Side-chain swaps in a nanobody against a bacterial cysteine-rich CPCC domain-containing protein

The target was a bacterial cysteine-rich CPCC domain-containing protein, represented by this sequence: MTTPADCPDYPCRVCGYDLEEPPWGPDDASPSYLICDCCGAEAGLDDLDRAAATHYRDKWLADGASWFDPRARPPDWDVQAQLACVPPGFRAL

The starting nanobody, numbered sequentially along its chain, was: QVQLVESGGGLVQAGGSLRLSCAASGRTDLLAAMGWFRQAPGKERESVAAITLAGGSTHYADSVKGRFTISRDNSKNTVYLQMNSLKPEDTAVYYCAAGWATLIYEEKLYDYWGQGTQVTVSS

In silico complex, binder last:
């Protein structure tokens, strides 16, 4: 369990978005190759380790934190609250 | 939310030293980088020094290299700017800033800003 009480069970390692299923499987060791609807990161490619997640997140933030699938964006989206749900081991280096 | 409070500014003679502190409070676990910017009257605000909080990578403006040192405490909620060999052209309001990205020289990626502390260097 990598999330605080108010965070989703299956947060994106990059942006904290609720993936609704484990991006690295139930053992956190088997990449699903899910693509995050928010930041576009692919589990198993863009989030392999803390450095990779940091690099992708920096680019995503510099590009304006744009949604990969804009239809998934909630109307009251709070990027700050979502980033608080990034697993601690994948927060910025 | 994150609040930044600067301290340590003041009046000092040229050649002197000051140490600025910036304490972050609130949801500080989101912060990736902190830094110092300065603005002299009639000039645009400029980057002075910055540090990544986890990795400790630093950046300095060319005009302060060798004279200023940025550091952080063990909690990574407080950063310091040691300013040595101060010159009158260092006179400015110094602002602490913090952000979510590790792109420490990109002013636009600093999400939180302090109120500023005046540094005045007399000849």
């Amino acid at each position: 369990m990598t999330t605080p009480a108010d965070c989703p069970d299956y947060p994106c390692r990059v942006c904290g978005y609720d993936l609704e299923e484990p991006p690295w499987g139930p053992d956190d060791a088997s990449p699903s190759y899910l693509i995050c609807d928010c930041c576009g990161a692919e589990a198993g490619l863009d989030d392999l380790d803390r450095a990779a997640a940091t690099h992708y997140r920096d680019k995503w933030l510099a590009d304006g934190a744009s949604w990969f699938d804009p239809r998934a964006r909630p109307p009251d989206w709070d990027v700050q609250a979502q980033l608080a749900c990034v697993p601690p081991g994948f927060r910025a280096l | 939310q994150v609040q930044l409070v600067e301290s340590g500014g003041g009046l000092v003679q040229a050649g002197g030293s000051l140490r600025l502190s910036c304490a972050a409070s609130g949801r500080t676990d989101l912060l990736a980088a902190m830094g110092w910017f300065r603005q002299a009257p009639g000039k645009e605000r400029e980057s002075v020094a910055a540090i990544t909080l986890a990795g400790g990578s630093t950046h300095y403006a060319d005009s302060v290299k060798g004279r200023f040192t940025i550091s952080r405490d063990n909690s990574k909620n407080t950063v310091y700017l040691q300013m040595n060999s101060l010159k009158p052209e260092d006179t400015a309001v110094y602002y602490c800033a913090a952000g979510w990205a590790t792109l420490i020289y990109e002013e636009k990626l600093y999400d939180y800003w302090g109120q500023g502390t005046q540094v005045t260097v007399s000849s």

All structures and binding outcomes described here were predicted by computation, and none came from an assay.

The first trial made the swap D29Q in the binder's CDR1. The variant was predicted to bind far worse than the starting design, which remained the incumbent, the best design so far. D29 had formed a salt bridge with the target's R91, and with Q29 the complex could not be modelled with confidence. Glutamine can form hydrogen bonds but carries no charge, so this design may have relied on the attraction to R91.

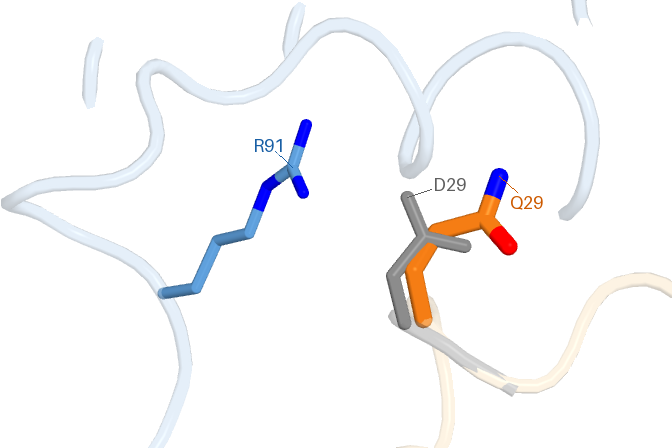
The D29Q swap beside R91, with the old side chain in gray, the new one in orange and target residues in blue. In every panel, a dashed line is a polar contact in that particular model; only those that persist from model to model count as bonds in the text.

With T102K, in CDR3, predicted binding suffered severely. T102 had hydrogen-bonded to the helical target residue D58 through both its backbone and its side chain, whereas the lysine variant had no reliable placement on the target. Although lysine complements an aspartate in charge, its long, flexible chain was probably a poor substitute for a short hydroxyl held close to its partner.

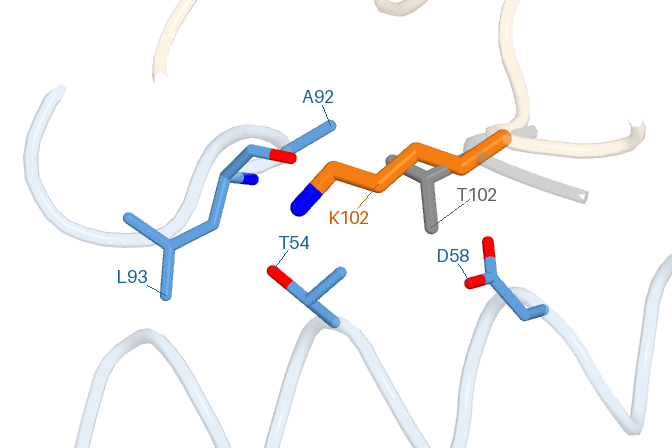
T102K laid onto the incumbent's pose, with target residues T54, D58, A92 and L93.

Grafting L30W onto the incumbent's CDR1 loosened its predicted grip. L30 had rested against L83 and A84 on a target helix. The tryptophan kept A84 and reached P4 and R91, but gave up L83, while the binder's W100 lost contact with the target's L61 and V79. The large ring seems to have shifted the binder, trading useful nonpolar packing for less valuable contacts.

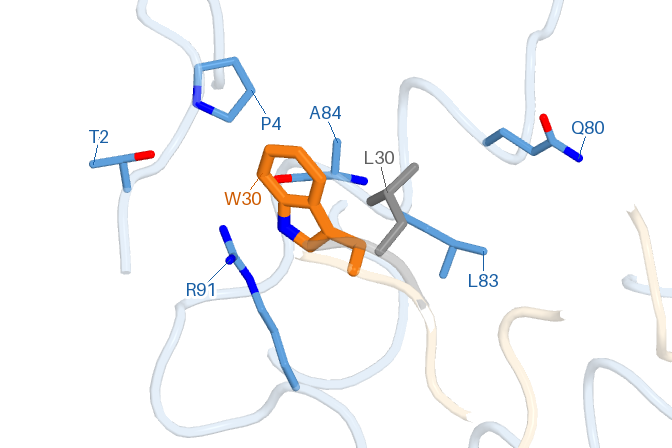
L30W among target residues T2, P4, Q80, L83, A84 and R91.

Benchmarked against the incumbent, the CDR3 variant L103R ranked far lower for predicted binding. L103 had lain against the target's D58, and the arginine left the binding arrangement uncertain. A nearby acid was thus no guarantee that a positive charge would help. The leucine may have mattered more as a snug cover for the helix surface.

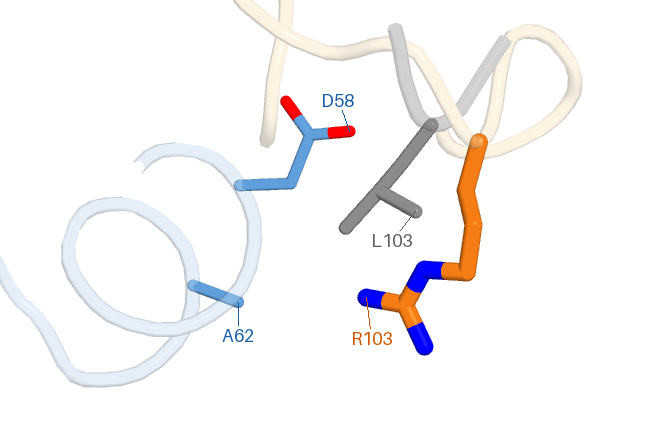
L103R laid onto the incumbent's pose, with target residues D58 and A62.

The L103F variant was also dropped, as it was predicted to bind worse, though by less than the arginine. Phenylalanine preserved the nonpolar character of the leucine that had touched the target's D58, yet no dependable complex emerged. This suggested that shape mattered as well, a rigid, flat ring fitting less well than a branched aliphatic chain.

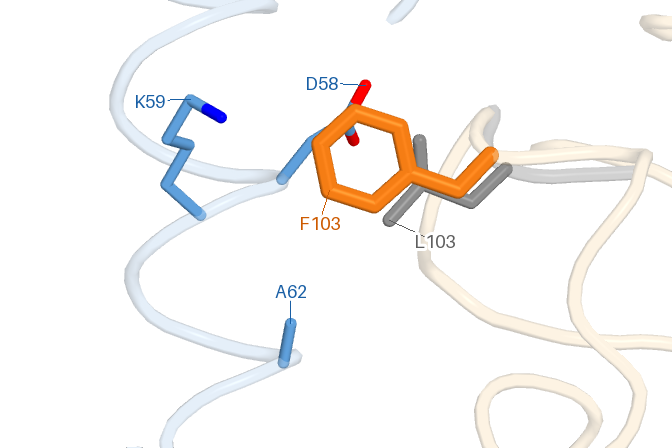
L103F near target residues D58, K59 and A62.

On the matter of T52P, in CDR2, predicted binding fell sharply. T52 had only grazed L93, the last residue of the target chain, and losing so slight a contact hardly explained why the variant could not be placed with confidence. Proline restricts the backbone and lacks an amide hydrogen, so it may have disturbed the conformation of the loop itself.

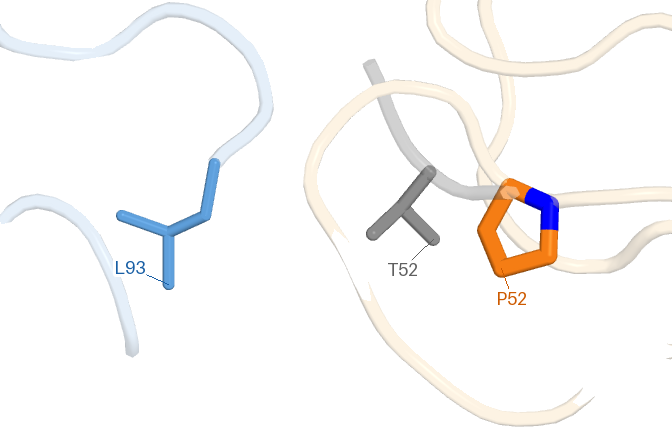
T52P beside the target's L93.

Introducing A32W into CDR1 greatly weakened the modelled grip. A32 had made marginal contact with A92, in the target's terminal loop, and the tryptophan variant yielded no trustworthy complex. A light contact need not signal room to spare, and the methyl group may have occupied a space too tight for an indole ring.

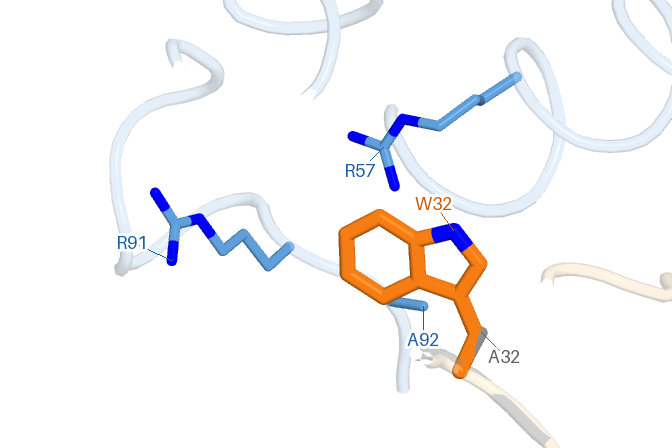
A32W laid onto the incumbent's pose, with target residues R57, R91 and A92.

Set against the incumbent, the CDR2 variant G55H ranked about equally for predicted binding and was not retained. G55 had just brushed the target's L93, whereas H55 formed a hydrogen bond with it, backbone to backbone. That bond made no use of the imidazole, which was apparently accommodated without adding anything useful.

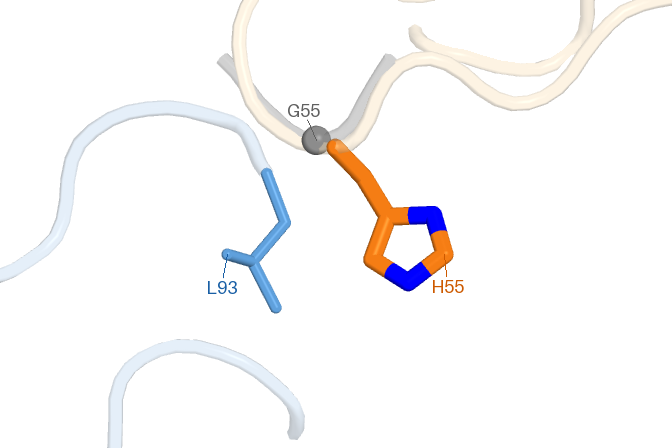
G55H beside the target's L93.

The D29Y variant was predicted to bind worse and was set aside. Like glutamine, tyrosine removed the charge that had paired with the target's R91, and again the position of the binder became uncertain. The penalty was smaller than with glutamine, a difference that the contacts did not explain.

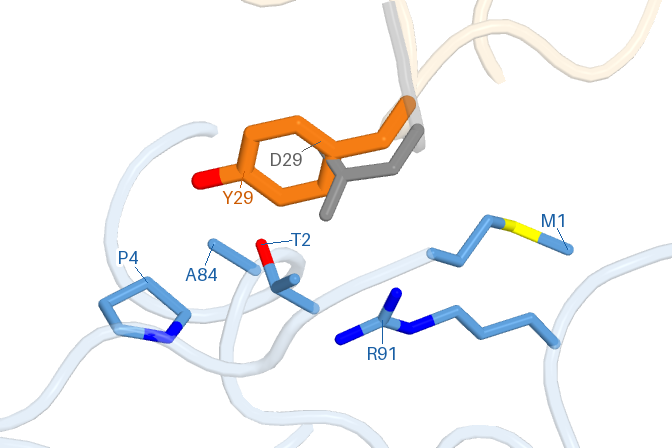
D29Y among target residues M1, T2, P4, A84 and R91.

With Y112R, at the end of CDR3, predicted binding was essentially unaffected, and the tyrosine stayed. Y112 had both leaned against the target's Q80 and hydrogen-bonded to it. Arginine, a capable donor, kept a hydrogen bond but not the packing, which implied that the aromatic ring contributed little.

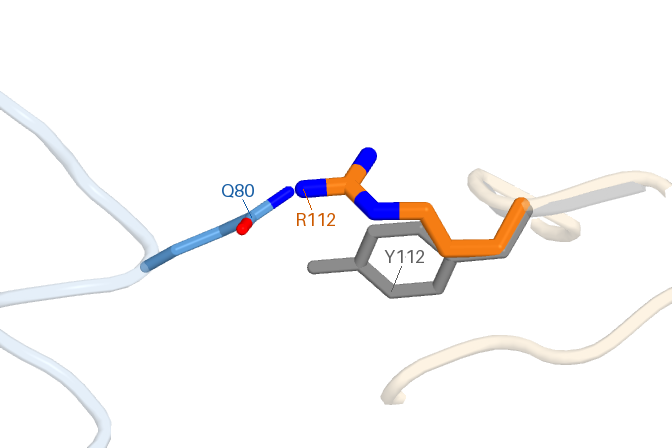
Y112R beside the target's Q80.

Grafting A32H onto the incumbent loosened its predicted grip considerably. In place of alanine's faint contact with the target's A92, there was once more no well-defined complex. Histidine is smaller and more polar than tryptophan, so their shared outcome pointed to bulk as the likely problem at this position.

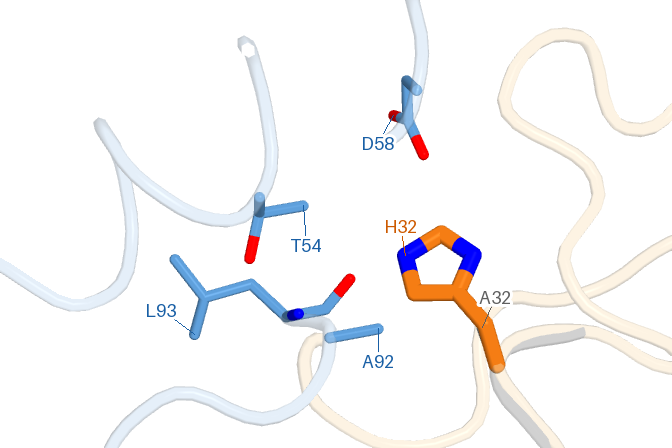
A32H laid onto the incumbent's pose, with target residues T54, D58, A92 and L93.

Compared with the incumbent, the T102Y variant ranked far lower for predicted binding. The hydrogen bonding between T102 and the target's D58 gave way to an arrangement too uncertain to interpret. Tyrosine retains a hydroxyl, but carries it much farther from the backbone. Together with the lysine result, this suggested that the position needed a short side chain as well as a donor.

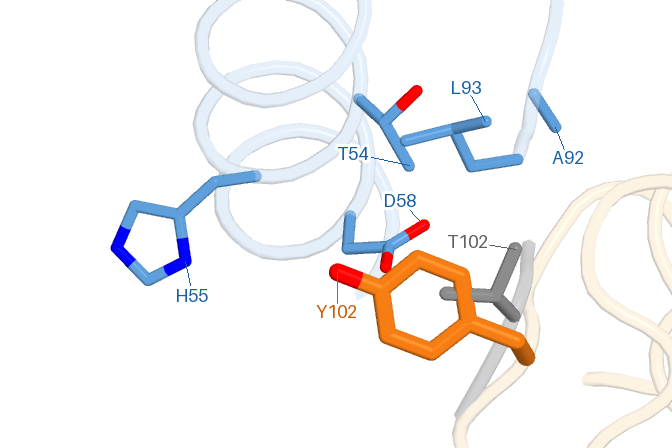
T102Y laid onto the incumbent's pose, with target residues T54, H55, D58, A92 and L93.

The Y112Q variant brought neither gain nor loss in predicted binding and was not kept. Unlike the tyrosine, which had engaged the target's Q80, the glutamine made no persistent contact with the target. Even the hydrogen bond that arginine had preserved therefore appeared dispensable.

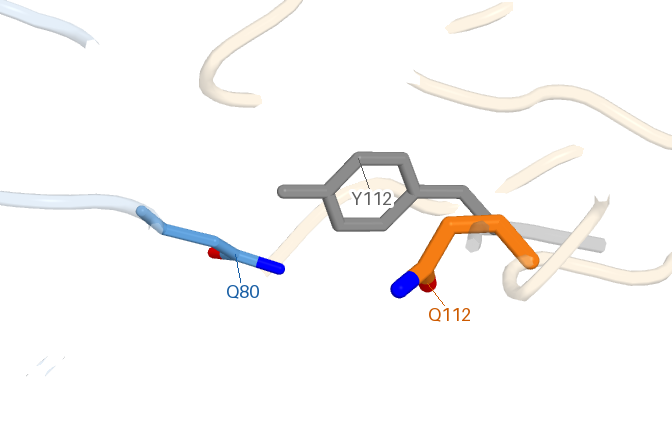
Y112Q near the target's Q80.

As for Y112H, predicted binding was again little changed, and the incumbent stood. Histidine only skimmed the target's Q80, in place of the tyrosine's packing and hydrogen bond. With such different side chains performing alike, position 112 seemed to bear little of the load.

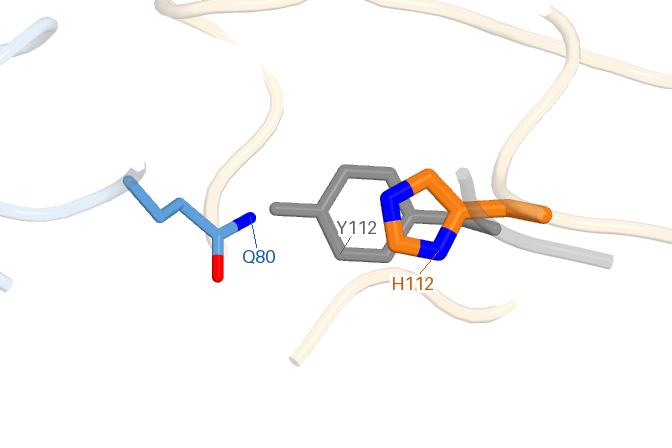
Y112H beside the target's Q80.

Grafting W100L onto the incumbent's CDR3 greatly improved its predicted grip, and the variant became the new incumbent. W100 had spread across a largely nonpolar target patch formed by L61, V79, Q80 and L83, of which the leucine touched only L83. The gain thus came with less contact at this position, and the contacts alone did not account for it. Possibly the bulky indole had hindered the seating of the neighbouring residues, while leucine offered a hydrophobic surface without the crowding.

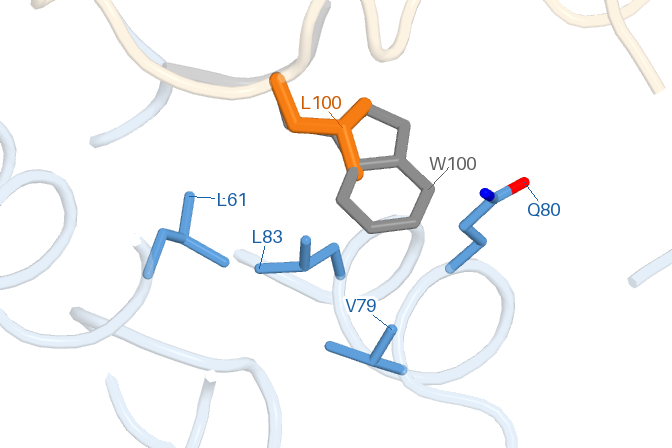
W100L among target residues L61, V79, Q80 and L83.

Benchmarked against this new incumbent, the variant adding A101T ranked higher for predicted binding and succeeded it. In the W100L design, A101 had sat against the target's D58 and L61. Threonine kept the same partners, and the binder's adjacent L100 now also reached the target's Q80. No new hydrogen bond appeared, so the benefit more likely came from a slightly larger, branched side chain filling the space and settling CDR3 against the helices.

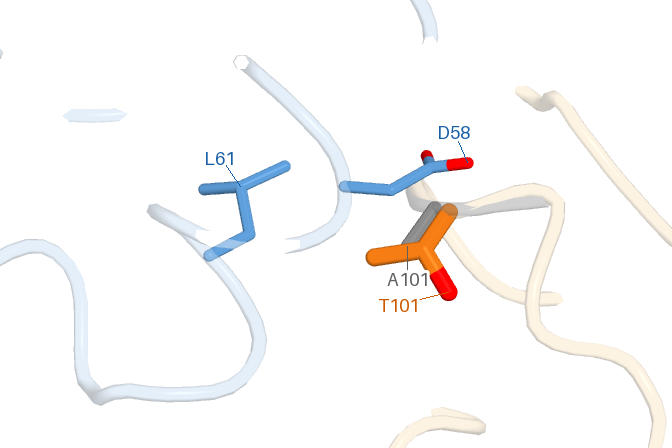
A101T against target residues D58 and L61.

The D29Q variant, made this time on the incumbent carrying W100L and A101T, showed no real gain or loss in predicted binding, and the aspartate was retained. The salt bridge to the target's R91 was replaced by simple packing of the glutamine against that arginine. The same swap had been very damaging in the starting design. The revised CDR3 presumably held the binder well enough that the charge pair was no longer critical, an example of how the value of a contact can depend on the rest of the interface.

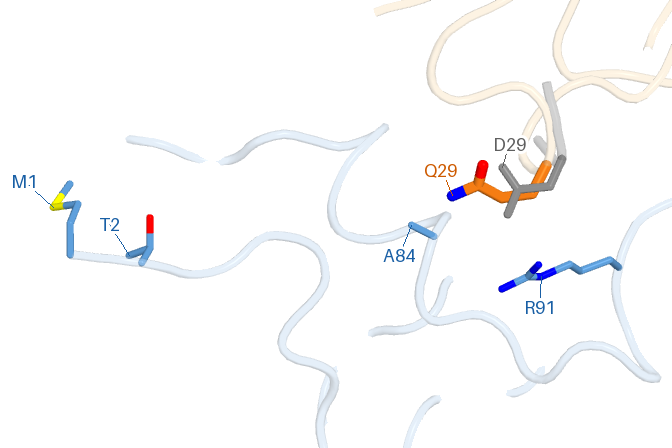
D29Q among target residues M1, T2, A84 and R91.

With L103Y, predicted binding suffered heavily. The leucine had still been resting on the target's D58, and the tyrosine variant could not be positioned reliably. As with arginine and phenylalanine, a larger side chain seemed to fit poorly here, and the gains elsewhere in CDR3 did not compensate.

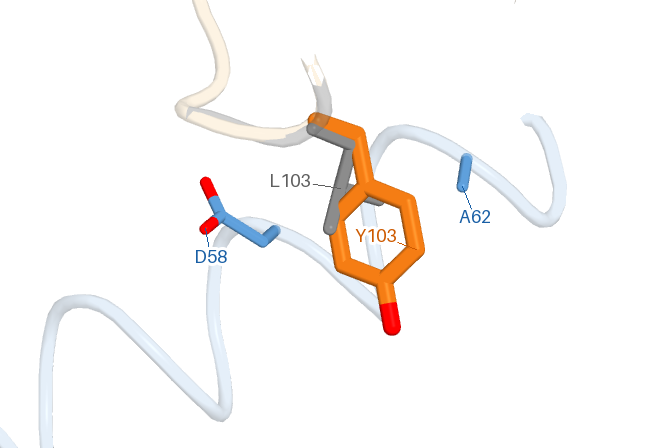
L103Y laid onto the incumbent's pose, with target residues D58 and A62.

Grafting L30I onto the incumbent improved its predicted grip, and the swap was carried forward. By this stage L30 touched the target's Q80, L83 and A84, and isoleucine touched the same residues, so a change of partners could not explain the gain. Isoleucine has the volume of leucine but branches nearer the backbone, which may have matched the helix surface more closely or steadied CDR1, without the disruption seen with tryptophan.

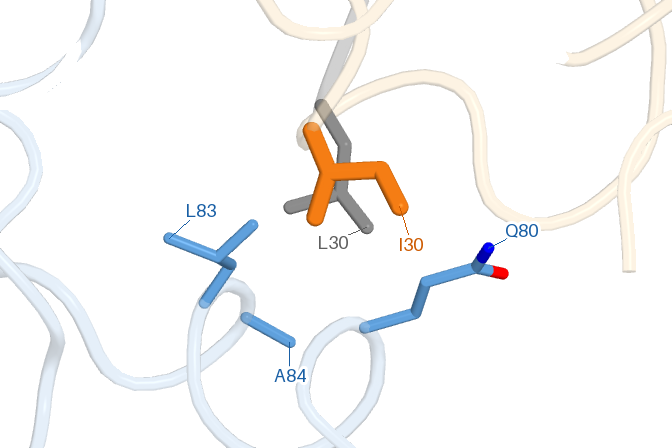
L30I against target residues Q80, L83 and A84.

The best design overall combined L30I, W100L and A101T. It was predicted to bind far better than the starting nanobody, with a confidently modelled interface, and its sequence was: QVQLVESGGGLVQAGGSLRLSCAASGRTDILAAMGWFRQAPGKERESVAAITLAGGSTHYADSVKGRFTISRDNSKNTVYLQMNSLKPEDTAVYYCAAGLTTLIYEEKLYDYWGQGTQVTVSS

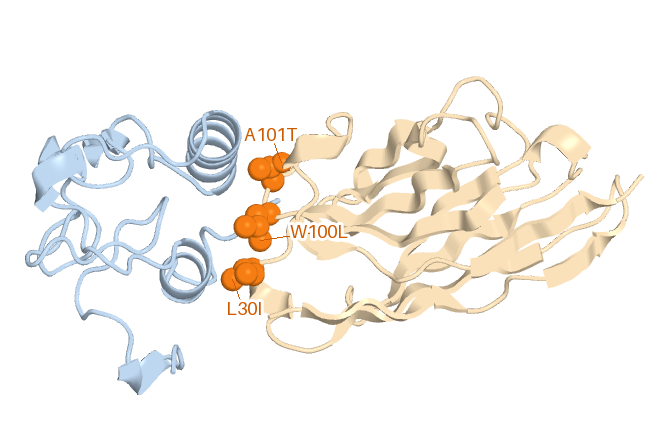
The whole final complex, with the target in pale blue, the binder in pale orange and the side chains that differ from the start as orange spheres.

Taken together, the predictions favor a binder that meets this target's helices with compact side chains. The helix bearing D58, L61 and A62 was held by CDR3, where the preferred residues were a small, branched threonine at binder position 101, a short hydrogen-bond donor for D58 at 102, as threonine provided, and leucine at 103. The binder's L109 also touched the target's A62 but was never varied. Toward the target's Q80, L83 and A84, medium-sized aliphatic residues were favored, with isoleucine at binder position 30 and leucine at 100, although L100 was not among the principal contacts of the final model.

At the target's terminal loop, the predictions favor keeping the binder's D29 opposite R91, a pairing that mattered greatly at the start and much less once CDR3 had changed. The target's L93 was met by the binder's A54 and the backbone of G55, with no need for a side chain at 55. That position and 112 tolerated the swaps tried but gained nothing from them. The choices to avoid, according to the predictions, are tryptophan at binder positions 30 and 100, bulky rings at 32, proline at 52, and long basic or aromatic side chains at 102 and 103, even where the acidic D58 seems to invite a positive charge.